The target is an SMI1/KNR4 family protein from Pseudomonas.

Target sequence: MTPEQFLAKVAFVKQRQPAWFMAQDPDCATLQAVHEAEQSLGVKLPAPYVLFATRLNAGYFAFINLFSVAPDSDWNIVARNAEFDLPDDIVAFSDDGTGGYHAFRIDNGCCLEQVVYHDTDTGETLDTGQGFFDFVIEHAFQPEYFGLQLP

Starting minibinder: SLVEEYKDEAEELAERLSEEDFEDEDDIEEYVMEYVEENMPEISENERAFHIILILIVDRILYLLGR

Co-folded model of the target and the binder:
Amino acid sequence: MTPEQFLAKVAFVKQRQPAWFMAQDPDCATLQAVHEAEQSLGVKLPAPYVLFATRLNAGYFAFINLFSVAPDSDWNIVARNAEFDLPDDIVAFSDDGTGGYHAFRIDNGCCLEQVVYHDTDTGETLDTGQGFFDFVIEHAFQPEYFGLQLP
Amino acid sequence: SLVEEYKDEAEELAERLSEEDFEDEDDIEEYVMEYVEENMPEISENERAFHIILILIVDRILYLLGR
């Protein structure tokens, strides 16, 4: 999925389902906030996530939470990763409220855009087979469940 | 899914809470948030469950009010 296709799908859902976005962070993050988060995490964040963080509002994002790079966010990615007992080779960007985390795997100081799922109860990390944009569309908007026909 | 788990309860609550006299969407959000916090502590203590039931209730209220 291209950045333009992703943003078009988000805009479509926001127009039709405004209540799904009522509890987002008030502003998107700055590129400076991205750089500061990368410095604190010791990794480079993936380009699709950086586009999301700087163009859209994080926090509660429809039916999932998406961590923010903004330092004042209740969902700050640095703070949330510091709270969790996660493997050293992943950076969590969302939690499912059940002890599971969606994350990017780290390779040579760079986050891969492929989404993995880490279960803290079992200690297992599983590849979802999705990139970040596809993950967000499927899990935040659940288009099959709600019968949404996204552009 | 948590959406499937809470959908029926959210619709029931929305029908009762939609009888309130709301000025705008922010009033609806605030009222529902306070209601869930006061009446459903096991849900409001779980950030994900709270988020999900909150938007399901508000979305349904807006539908019922024709907004």

All structures and binding outcomes here are computed predictions, not measurements.

Q: Binder Glu4 (helix 1) touches target Tyr145, Glu29 (helix 2) touches target Met22, and Ile55 (helix 4) lies against target Trp20, Ala62 and Phe63. What do E4L, E29F and I55F do?

A: They are expected to reduce affinity, so the start remains the running best. No reliable bound structure emerges to show which mutation is responsible.

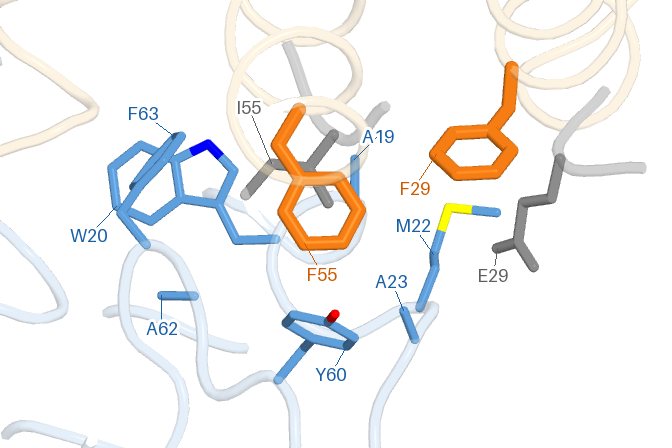
I55F and E29F near target Trp20, Met22 and Phe63, with old side chains gray, new ones orange and target residues blue. In every panel, a dashed line is a polar contact in that particular model; some don't hold up in repeat predictions, and the text doesn't count them.

Q: In helix 4, binder Arg48 hydrogen-bonds to the backbone of target Phe63 and Asp95 and touches Asp96 and Gly97. How does R48H fare alongside E29P, beside target Met22?

A: Predicted binding is much stronger, and this candidate becomes the running best. Pro29 still touches Met22. His48 trades the Phe63 bond for packing and a hydrogen bond with target Tyr60. Binder Glu47 now hydrogen-bonds to target Trp75, while binder His51 loses its bond to the target's Ala62 backbone. A compact polar ring may suit this site better than flexible arginine, though neither mutation is tested alone.

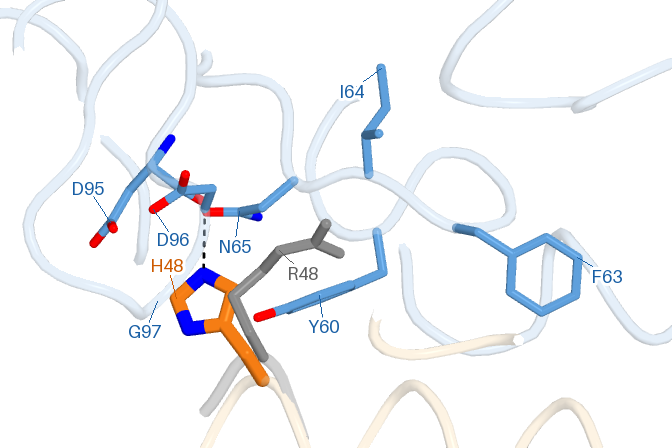
R48H among target Tyr60, Asp95, Asp96 and Gly97.

Q: Along binder helix 4, Ile52 contacts target Tyr60 and Phe63, Asp59 contacts target Ala19 and Trp20, and Leu62 grazes Ala19. What follows from I52L, D59I and L62Y?

A: This candidate is a far poorer predicted binder. Its placement on the target is uncertain, so contacts cannot explain the loss.

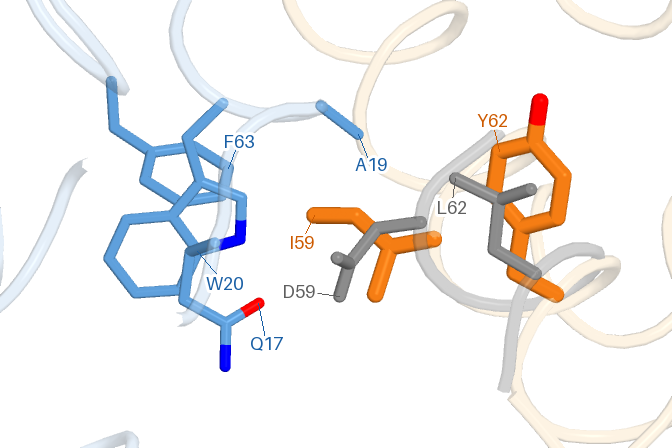
D59I and L62Y near target Ala19 and Trp20.

Q: Binder Val3 (helix 1) sits against target Phe63, Tyr145 and Phe146, and binder Val58 (helix 4) against target Met22. What happens with V3W and V58W?

A: The pair is computed to be strongly unfavorable, with no dependable binding geometry. One or both tryptophans may be too bulky for a valine's space.

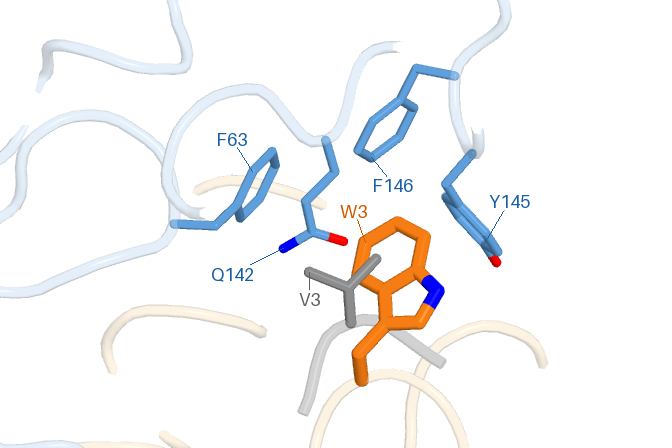
V3W overlaid on the earlier design's pose, beside target Phe63, Tyr145 and Phe146.

Q: V3P changes the same valine among those aromatic rings, and L54F replaces a helix 4 leucine touching target Met22. How does this candidate compare?

A: It is predicted to bind much more weakly. Pro3 exchanges target Tyr145 for Gln142, and Phe54 keeps Met22. Binder Lys7 loses Tyr145, Ile55 loses Met22, and Glu47 loses its Trp75 bond. Proline may disturb how helix 1 sits, although Phe54 could also contribute.

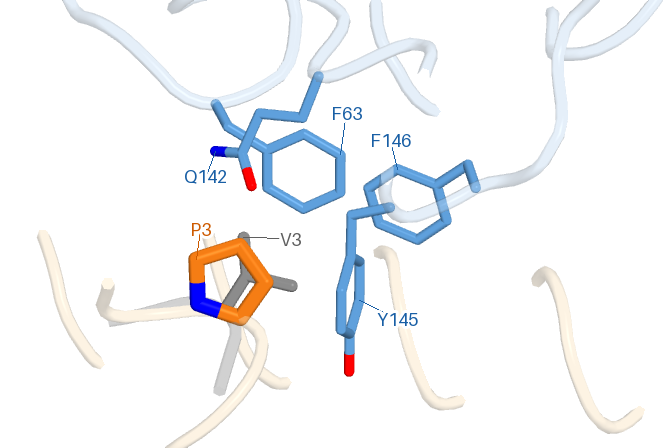
V3P beside target Phe63, Gln142, Tyr145 and Phe146.

Q: Binder Ile52 rests on target Tyr60 and Phe63, and binder Ile55 on target Trp20, Met22 and Phe63. What is the effect of I52W and I55L?

A: Predicted binding is weaker. Trp52 additionally reaches target Ile64, Asn65 and Asp96, but Leu55 loses Met22. The binder shifts, gaining other helix 1 contacts while its Val3 leaves target Tyr145 and Phe146. The new contacts apparently fail to compensate.

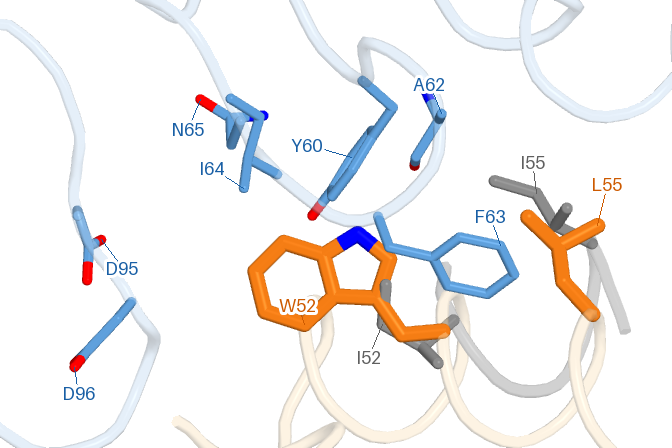
I52W and I55L near target Tyr60, Phe63 and Asn65.

Q: In helix 4, binder Glu47 hydrogen-bonds to target Trp75, and binder Asp59 touches target Ala19 and Trp20. What about E47G with D59E?

A: Together they are expected to reduce affinity sharply. Glu59 gains a hydrogen bond to Trp20, but Gly47 has no side chain to offer Trp75, and binder His48 loses its bond to target Tyr60. Glycine may also loosen the helix.

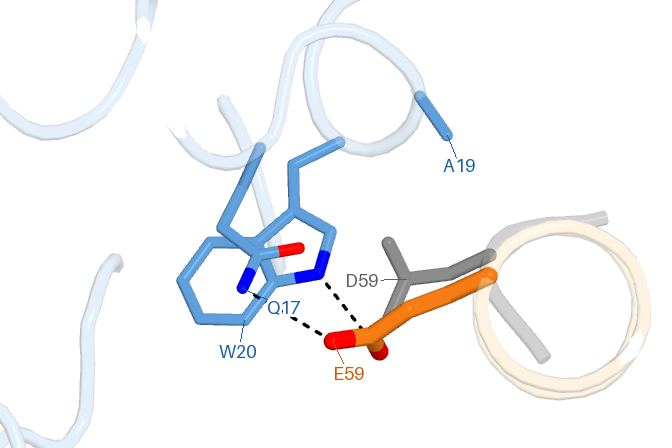
D59E beside target Gln17, Ala19 and Trp20.

Q: Binder Leu56, also in helix 4, contacts target Phe63. How does L56A fare with D59G, at the position facing target Ala19 and Trp20?

A: The result is a much poorer predicted binder. Ala56 only brushes Phe63 and Gly59 hardly reaches Ala19, suggesting that these small residues leave hydrophobic target surface uncovered.

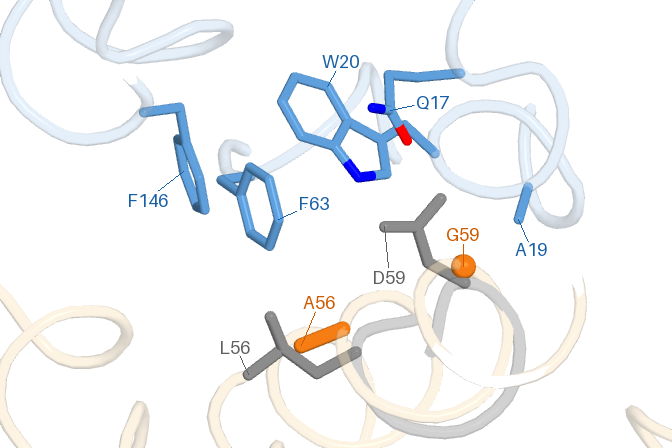
D59G and L56A near target Ala19, Trp20 and Phe63.

Q: On binder helix 4, His51 lies against target Tyr60, while Ile55 spans target Trp20, Met22 and Phe63. What do H51N and I55V bring?

A: They are computed to be unfavorable. Both new residues keep the same partners, though binder Glu47 now touches target Trp75 without a hydrogen bond. The contacts explain little, but smaller side chains may fit less snugly.

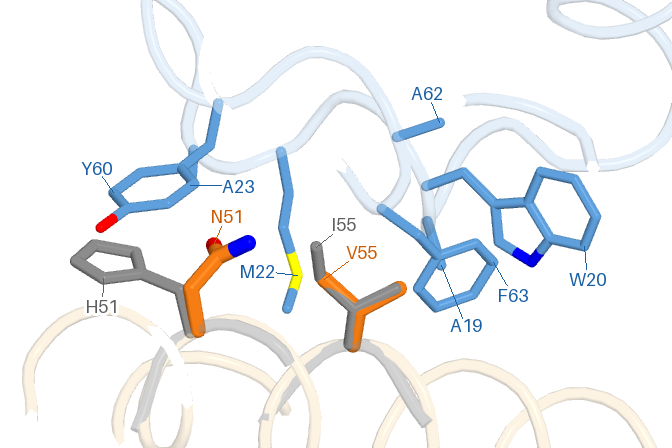
I55V and H51N near target Trp20, Met22, Tyr60 and Phe63.

Q: Suppose those two binder residues change along with Asp59, the neighbor of target Ala19 and Trp20. What comes of H51V, I55L and D59Y?

A: Predicted binding is far weaker. The candidate has no convincing docked arrangement, leaving the cause unresolved.

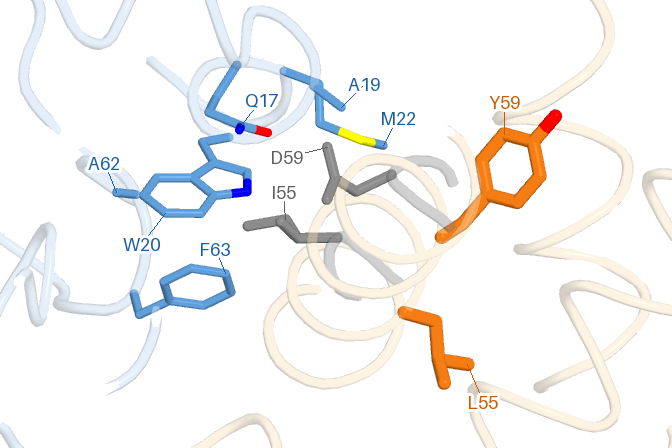
I55L and D59Y overlaid on the earlier design's pose, near target Ala19, Trp20 and Phe63.

Q: Binder His48 hydrogen-bonds to target Tyr60 and the Asp95 backbone, and binder Ile55 and Val58 both touch target Met22. How do H48N, I55L and V58F perform?

A: This candidate is predicted to bind much more weakly. Asn48 preserves both bonds, but Leu55 loses Met22 and Phe58 finds no lasting partner. The binder moves, and its Val3 leaves target Phe63, Tyr145 and Phe146. Those hydrogen bonds seem insufficient without the hydrophobic packing.

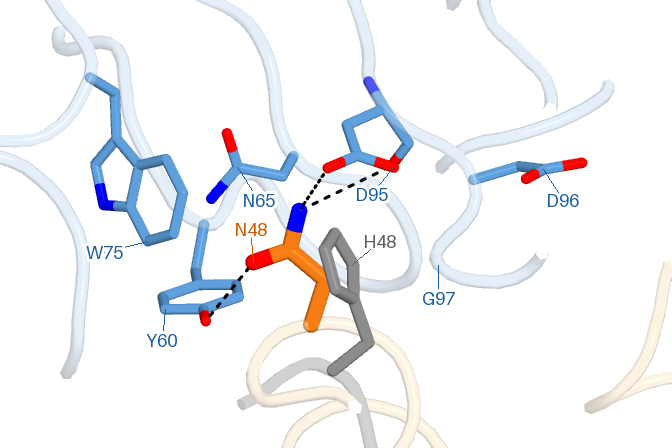
H48N among target Tyr60, Asn65, Trp75 and Asp95.

Q: Binder Val3 and Leu56 share target Phe63, with Val3 also meeting Tyr145 and Phe146. What results from V3M and L56K?

A: A large drop in affinity is expected, and no trustworthy complex is found. Placing lysine's charge against Phe63 is a plausible cost, as is crowding by the longer methionine.

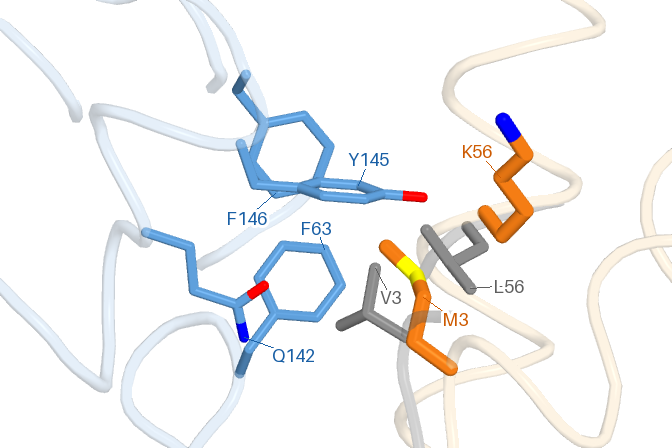
V3M and L56K near target Phe63, Tyr145 and Phe146.

Q: Binder Lys7 (helix 1) leans on target Tyr145, and binder Leu56 on target Phe63. K7R keeps the charge and L56I the hydrophobicity. What is the outcome?

A: The candidate is a poorer predicted binder. Arg7 makes no consistent contact, Ile56 scarcely reaches Phe63, and binder Val3 loses its aromatic partners. Shape appears to matter even when chemistry is conserved.

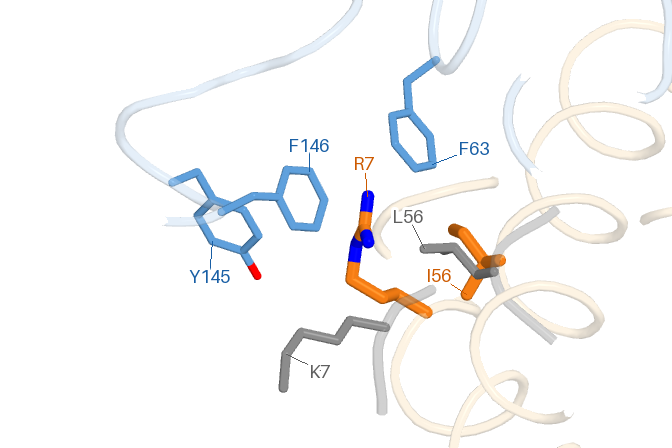
L56I and K7R near target Phe63 and Tyr145.

Q: Binder Glu25 (helix 2) has no regular target partner, while binder Pro29 and Leu54 touch target Met22. What do E25L, P29K and L54S do?

A: They are expected to enhance affinity greatly, giving a new running best. Leu25 meets target Pro18, and Lys29 both touches Met22 and hydrogen-bonds to its backbone. Ser54 only skims Met22, but binder Met33 now contacts it. Helix 2 probably contributes more through this added nonpolar packing and lysine's hydrogen bond, though no single mutation can be credited.

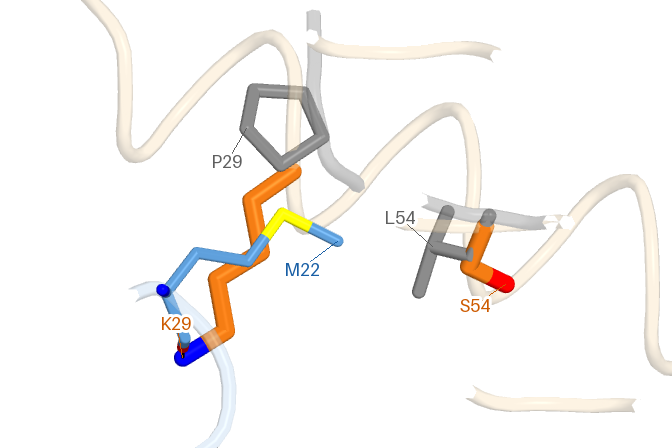
P29K and L54S around target Met22.

Q: Binder Met33 (helix 2) and Ile55 both contact target Met22. How does the running best respond to M33R and I55T?

A: Predicted binding becomes much weaker. Arg33 has no stable contact, Thr55 retains only target Trp20 and Phe63, and binder Leu25 leaves target Pro18. Polar replacements likely break up the hydrophobic cluster around Met22.

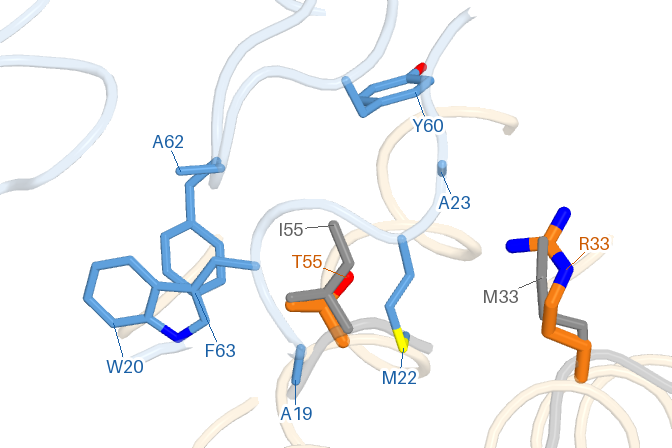
I55T and M33R near target Trp20, Met22 and Phe63.

Q: Binder Lys29 bonds to the backbone of target Met22, Glu47 hydrogen-bonds to target Trp75 and forms a salt bridge with target Arg80, and His51 touches target Tyr60. What follows from K29V, E47M and H51K?

A: The combination is computed to be highly unfavorable. Val29 still touches Met22, and Met47 and Lys51 contact Tyr60, but both hydrogen bonds and the salt bridge vanish, as does binder Leu25's contact with target Pro18. Valine and methionine cannot replace those polar links, which probably contributes to the loss.

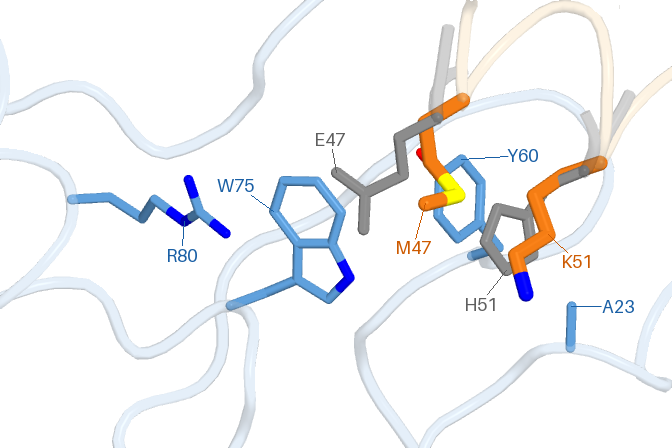
E47M and H51K near target Tyr60, Trp75 and Arg80.

The best design overall carries E25L, E29K (by way of proline), R48H and L54S, and is predicted to bind much more tightly than the start.

Final sequence: SLVEEYKDEAEELAERLSEEDFEDLDDIKEYVMEYVEENMPEISENEHAFHIISILIVDRILYLLGR

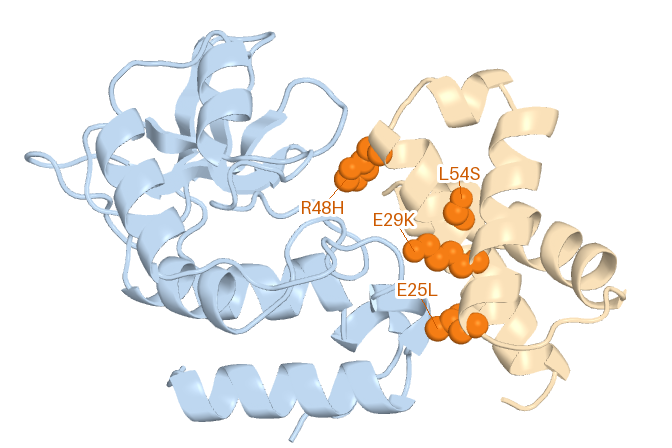
The final complex, with the target pale blue, the binder pale orange and side chains that differ from the start as orange spheres.

For this target, the predictions favor closely fitted aliphatic side chains: binder Val3, Ile52, Ile55 and Leu56 around target Phe63, binder Met33, Ile55 and Val58 around target Met22, and binder Leu25 on target Pro18. They also favor polar partners: binder His48 for target Tyr60, Glu47 for target Trp75 and Arg80, and Lys29 for the target's Met22 backbone. Binder Glu4 and Lys7 cover target Tyr145, His51 adds packing on Tyr60, and Asp59 meets target Ala19 and Trp20.

Because mutations always come in groups, preferences at single positions are inferences. With that caution, the predictions argue against bulky aromatics at binder positions 3, 52, 55, 58 and 59, polar residues at 33, 55 and 56, and glycine in helix 4. Every candidate that replaces Ile55, even with leucine or valine, is a poorer predicted binder.